Researcher: A lone tyrosine sits on a helix of urease subunit gamma, at a site that joins helical surfaces to a strand. That protein is our target, and the binder is a nanobody.

The target sequence is MELNPREKDKLLLFTAALLAERRKARGVKLNYPEAIALISAEVMEGARDGKTVAELMEAGRQVLRVEDVMDGIADMIHEVQVEATFPDGTKLVTVHNPIV

The starting design is EVQLVESGGGVVQPGGSLRLSCAASGFTLDDYDMHWVRQAPGKGPEWVSSIWQVFNVFLYADSVKGRFTISRDNSKNTLYLQMNSLRPEDTALYYCARTRFFADPDEIIRALRNYSSQGTLVTVSS

Numbering runs sequentially along each chain. How do the two meet?

Modeller: Every structure and binding change here comes from computation, with nothing measured. The binder's second hypervariable loop, CDR2, lies against the target helices bearing Asp9, Leu13 and Ile36, and makes backbone hydrogen bonds to the target strand at Gln81 and Glu83. Its third loop, CDR3, covers that tyrosine, Tyr32, and nearby Pro33 and Met76.

Researcher: What does the first trial, V57A, do?

Modeller: The predicted effect is neutral, so valine stays. Binder Val57 only grazes target Ile36, Ser40 and the strand. Alanine loses touch with Ile36 and Val82, but neighbouring binder residues gain packing, which may compensate.

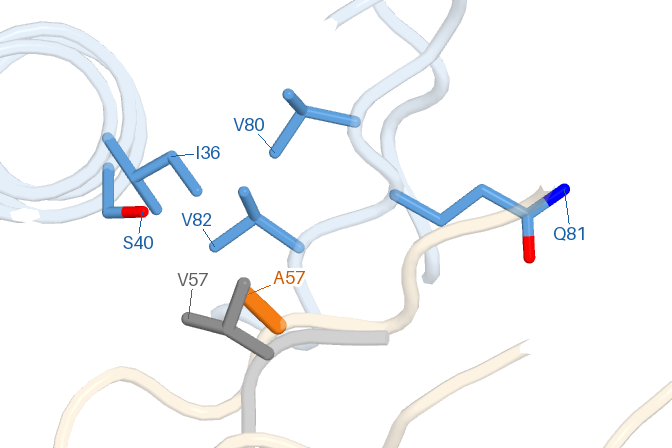
V57A, with the old side chain gray, the new one orange, and target Ile36, Ser40, Val80, Gln81 and Val82 blue. Each close-up shows one of several predicted models, with close polar atoms joined by dashes; the text counts only contacts that most of the models share.

Researcher: And V57S?

Modeller: That is computed to be strongly unfavorable, and no reliable complex emerges. Since the similarly small alanine is tolerated, the likely problem is a polar hydroxyl in mostly hydrophobic surroundings.

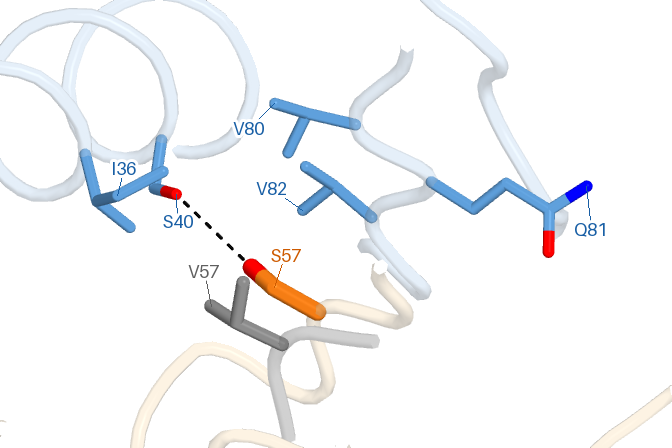
V57S beside target Ile36, Ser40 and Val80.

Researcher: What about F58E/F102L/A103V?

Modeller: The predicted effect is strongly negative, leaving the binder's placement uncertain. Beforehand, binder Phe58 rests against target Gln81 and Leu92, Phe102 meets target Ala16 and Pro33, and Ala103 brushes target Tyr32. Removing both rings and adding a charge could spoil that packing, but no single mutation can be blamed.

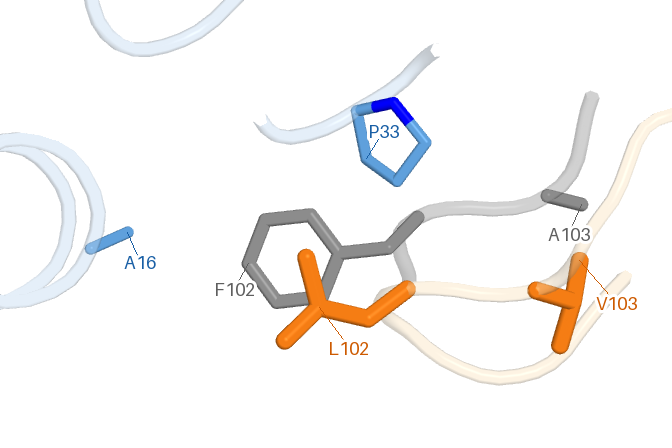
F102L and A103V laid onto the earlier pose, near target Ala16 and Pro33.

Researcher: How does W52Y/F55L/V57G fare?

Modeller: It is computed to be highly unfavorable, with no dependable pose. Binder Trp52 ordinarily covers target Pro33 and Ile36, while Phe55 contacts target Leu13. All three mutations shrink side chains, so together they may leave too little hydrophobic surface against the helices.

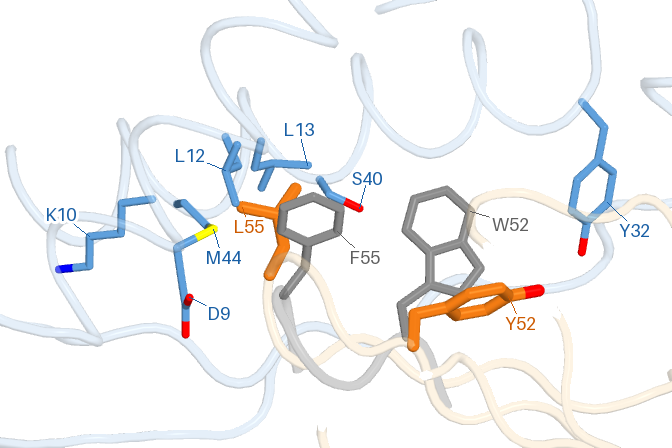
F55L and W52Y laid onto the earlier pose, near target Asp9, Leu13 and Tyr32.

Researcher: What happens with V54K?

Modeller: The predicted effect is strongly positive, making this the best design so far. Binder Lys54 lies against target Asp9, as valine did, and binder Phe55 now reaches Asp9 too. A positive side chain plausibly suits this acidic neighbour better than a hydrophobic one.

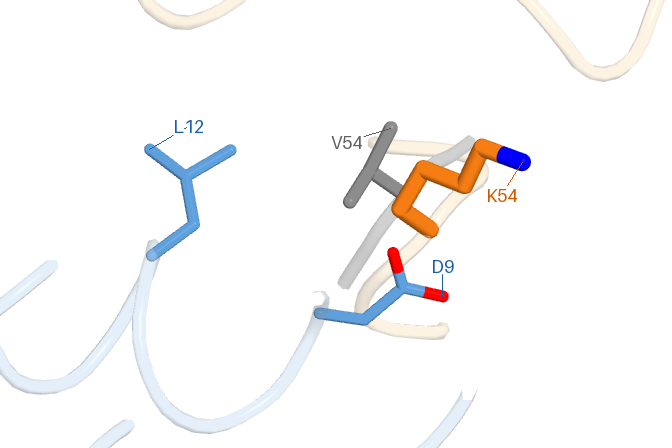
V54K beside target Asp9 and Leu12.

Researcher: With Lys54 carried forward, what does F55L/F101Y/D104T do?

Modeller: It has a large negative predicted effect. Binder Leu55 keeps target Leu12 and Leu13 but loses Asp9, and binder Asn56 loses its side-chain hydrogen bond to target Glu83. In CDR3, Tyr101 and Thr104 preserve the contacts with target Leu12 and Tyr32, respectively. This trial alone cannot separate the mutations.

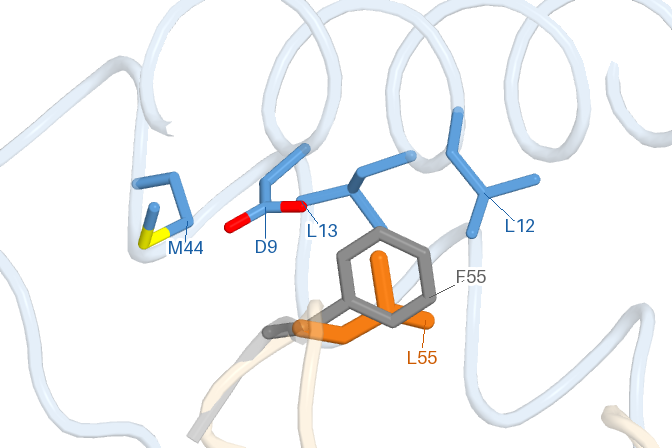
F55L from the combined variant, with target Asp9, Leu12, Leu13 and Met44.

Researcher: And F55L by itself?

Modeller: It too is computed to be strongly unfavorable, so this mutation suffices for a large loss. The binder's phenylalanine spans target Asp9, Leu12 and Leu13, whereas leucine holds only Leu13, and the same hydrogen bond to Glu83 disappears. A broad ring seems to cover this helix better than a branched chain.

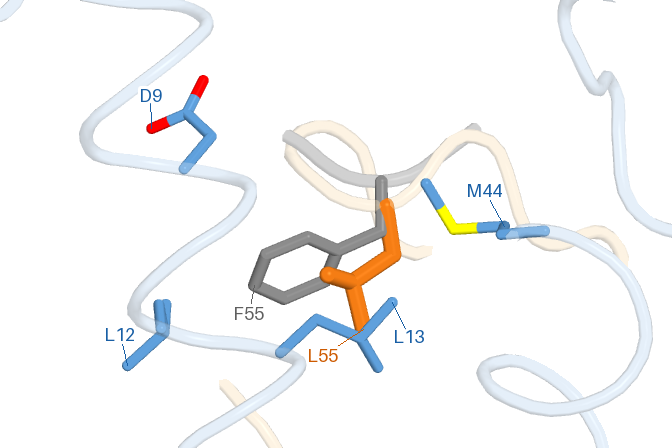
F55L alone, with target Asp9, Leu12, Leu13 and Met44.

Researcher: What comes of K54H/A103F/P105W?

Modeller: The predicted effect is strongly negative, and the binder can no longer be placed with confidence. Histidine is mostly uncharged, so it probably offers target Asp9 less than lysine does. Binder Ala103 and Pro105 lie by target Tyr32, with Pro105 also against Met76, and two bulky rings could crowd that patch. Which change matters most is unresolved.

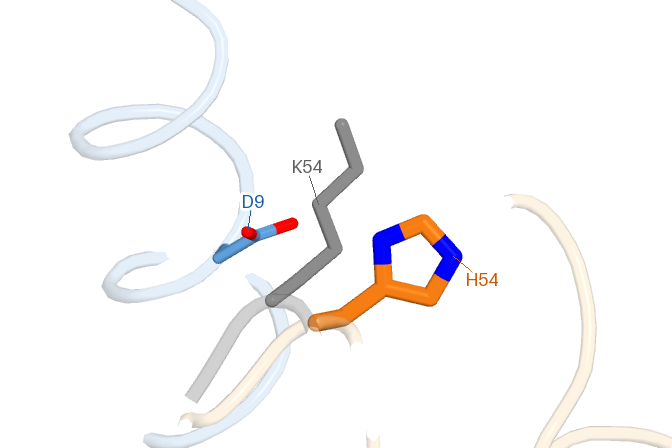
K54H beside target Asp9.

Researcher: What about N56G?

Modeller: The predicted effect is positive, and Gly56 joins the best design so far. It gives up asparagine's side-chain hydrogen bond and packing with target Glu83 but keeps the backbone hydrogen bond. Lost contacts don't explain a gain; perhaps glycine lets the loop turn with less strain. The result also suggests that the missing side-chain bond is not the main trouble with F55L.

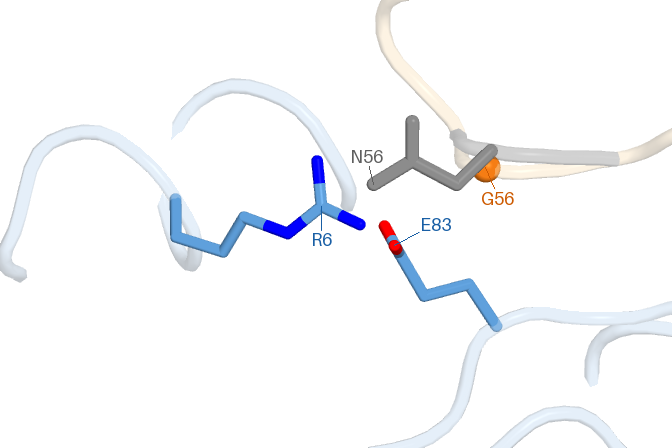
N56G near target Arg6 and Glu83.

Researcher: On top of Lys54 and Gly56, what does F102G do?

Modeller: It is computed to make little difference, so phenylalanine stays. Binder Phe102 rests on target Leu12, Leu13 and Pro33, while glycine only skims Tyr32 and Pro33. A salt bridge between binder Lys54 and target Asp9 also goes, though binder Asp104 gains target Met76. The contacts don't readily explain why so much loss costs so little.

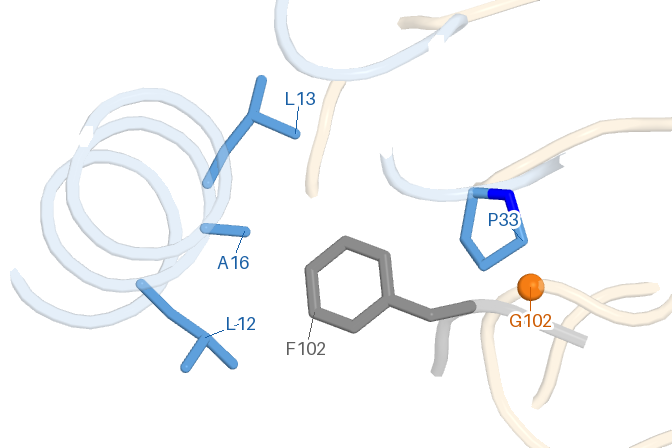
F102G with target Leu12, Leu13, Ala16 and Pro33.

Researcher: How does V57I compare with the best design so far?

Modeller: Predicted binding is about unchanged, and the mutation is not adopted. Binder Ile57 fills more space than valine, settling against target Leu13, Ile36, Ser40 and Met44. Binder Trp52 gains target Tyr32, and Lys65 forms a hydrogen bond to target Asn97. However, binder Leu59 lets go of target Tyr32 and Ile36, so gains and losses may cancel.

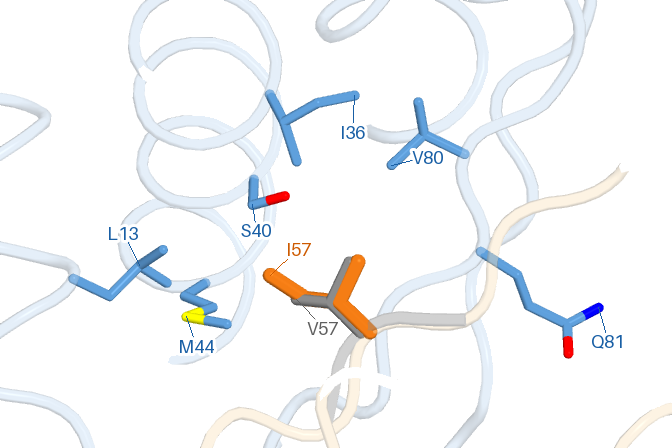
V57I among target Leu13, Ile36, Ser40 and Met44.

Researcher: And F55Y/V57W/D104T?

Modeller: That combination is computed to be strongly unfavorable, with no trustworthy arrangement of the two chains. Tryptophan may be too large for binder Val57's space between the target's helix and strand. Tyrosine adds a hydroxyl to the ring lying on target Leu12 and Leu13, and threonine removes a charge beside target Tyr32. None of the three is tested alone.

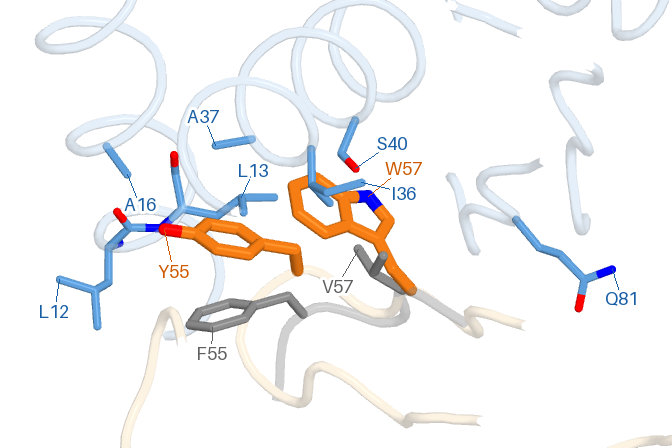
F55Y and V57W laid onto the earlier pose, near target Leu12, Leu13, Ile36 and Ser40.

Researcher: What does K54P do?

Modeller: Its predicted effect is negative. Binder Pro54 still touches target Asp9 but cannot make lysine's salt bridge. Valine also touches Asp9 and also trails lysine, which suggests that charge matters here beyond mere contact. Proline may constrain the loop as well.

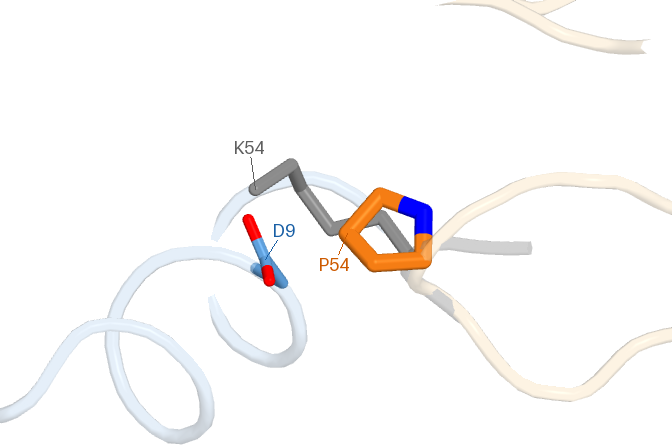
K54P beside target Asp9.

Researcher: And F55G, next door?

Modeller: This is computed to be unfavorable. Without its ring, binder residue 55 loses target Asp9, Leu12 and Leu13 and merely grazes Glu83, again pointing to a need to cover that helix. The contacts don't explain why glycine costs less than leucine, though the two trials start from different designs.

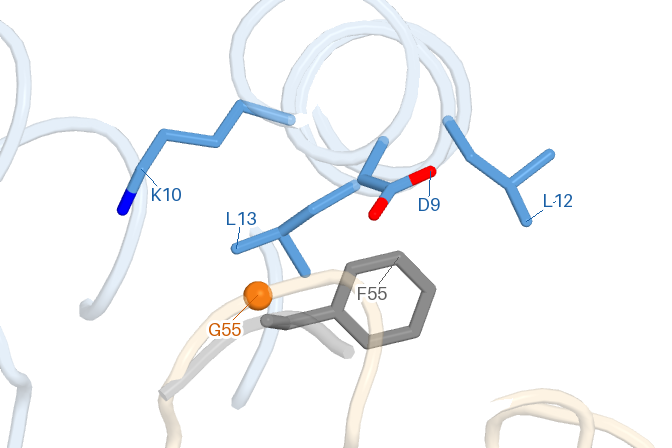
F55G with target Asp9, Lys10, Leu12 and Leu13.

Researcher: What happens with F58P?

Modeller: A large negative effect is predicted, and the complex becomes uncertain. Binder Phe58 makes a backbone hydrogen bond with target Gln81 and lies against Gln81 and Leu92. Proline lacks both the aromatic ring and a backbone amide hydrogen, so it probably disrupts packing and strand pairing together.

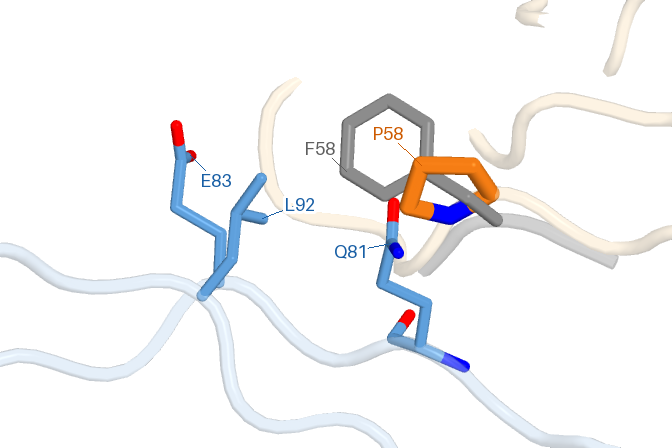
F58P laid onto the earlier pose, near target Gln81, Glu83 and Leu92.

Researcher: How does Q53N/V57I/F102G fare?

Modeller: It is computed to be favorable, and all three mutations enter the best design so far. Binder Gln53 only brushes target Arg6, and asparagine makes no lasting contact. Binder Ile57 fits against target Leu13, Ile36 and Ser40, while Gly102 gives up the ring's packing on target Leu12, Leu13 and Pro33. Binder Trp52, Lys65 and Asp104 gain contacts with target Tyr32, Asn97 and Met76, respectively, though binder Leu59 and Phe101 lose some packing.

V57I and F102G are each neutral alone. They may work together, with isoleucine taking over at target Leu13 as the ring leaves, but Q53N is never isolated and could also contribute.

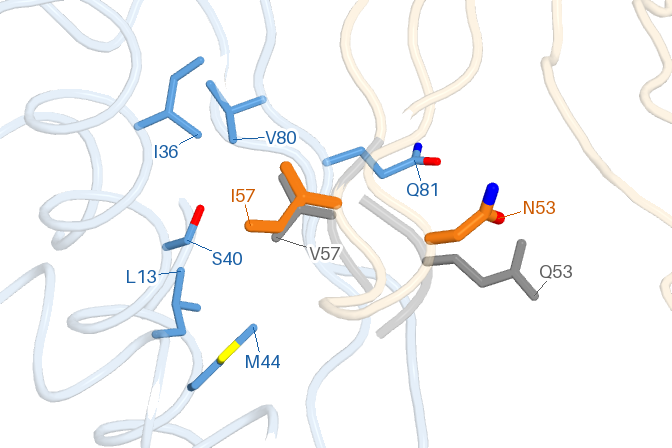
V57I and Q53N, with target Leu13, Ile36, Ser40 and Met44.

Researcher: From there, what does G102L do?

Modeller: The predicted effect is strongly negative. Binder Leu102 presses on target Pro33, which glycine only skims, but binder Leu59 loses target Ile36. Bulk alone is an unlikely cause, since phenylalanine and glycine are about equal here in an earlier design. Leucine's branched shape may fit poorly, or Ile57 may leave the interface less able to adjust.

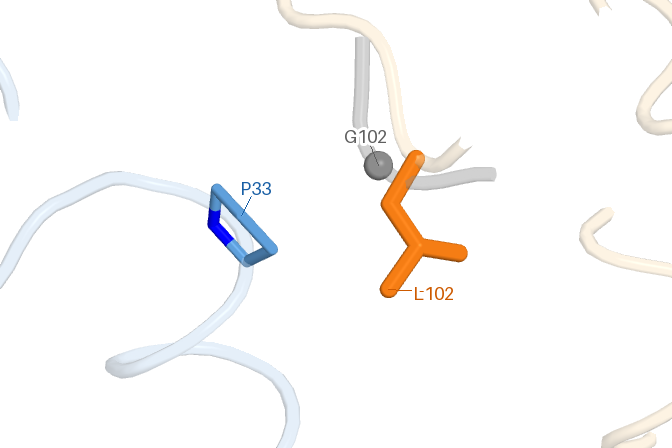
G102L beside target Pro33.

Researcher: Which design is best overall?

Modeller: The one carrying Q53N/V54K/N56G/V57I/F102G. Its predicted binding is far better than the start's, and its interface is modelled with confidence.

The final sequence is EVQLVESGGGVVQPGGSLRLSCAASGFTLDDYDMHWVRQAPGKGPEWVSSIWNKFGIFLYADSVKGRFTISRDNSKNTLYLQMNSLRPEDTALYYCARTRFGADPDEIIRALRNYSSQGTLVTVSS

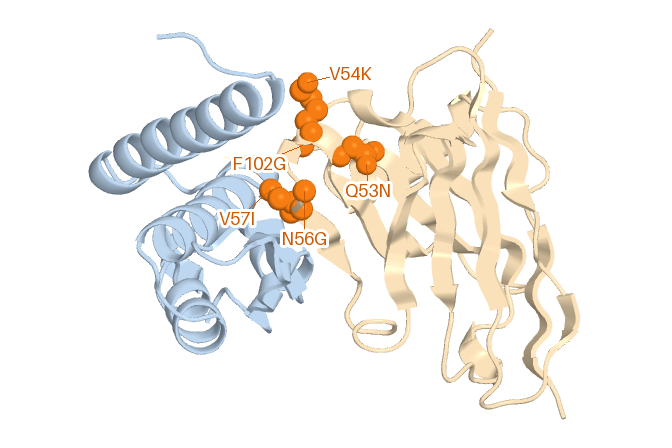
The whole final complex, with the target pale blue, the binder pale orange, and side chains that differ from the start as orange spheres.

Researcher: So what does this target want from a binder?

Modeller: Against the helices, the predictions favor a positive lysine at binder position 54 for target Asp9, and phenylalanine at 55 over Asp9 and Leu13. Position 57 suits a modest hydrophobic side chain, with isoleucine reaching target Leu13, Ile36 and Ser40. Along the strand, they favor glycine at 56 and keeping phenylalanine at 58, with backbone hydrogen bonds to target Glu83 and Gln81.

Binder Trp52, Asp104 and Pro105 surround target Tyr32, binder Leu59 covers target Ile36 and Val80, and binder Asp62 and Lys65 meet the target around His78. These carry the rest of the modelled interface, though none is tested alone. Position 102 can be glycine, at least alongside Asn53 and Ile57.

The predictions disfavor serine at 57, leucine or glycine at 55, proline at 54 or 58, and leucine at 102. Combinations that put large rings at 57, or at 103 and 105, are also computed to fare poorly.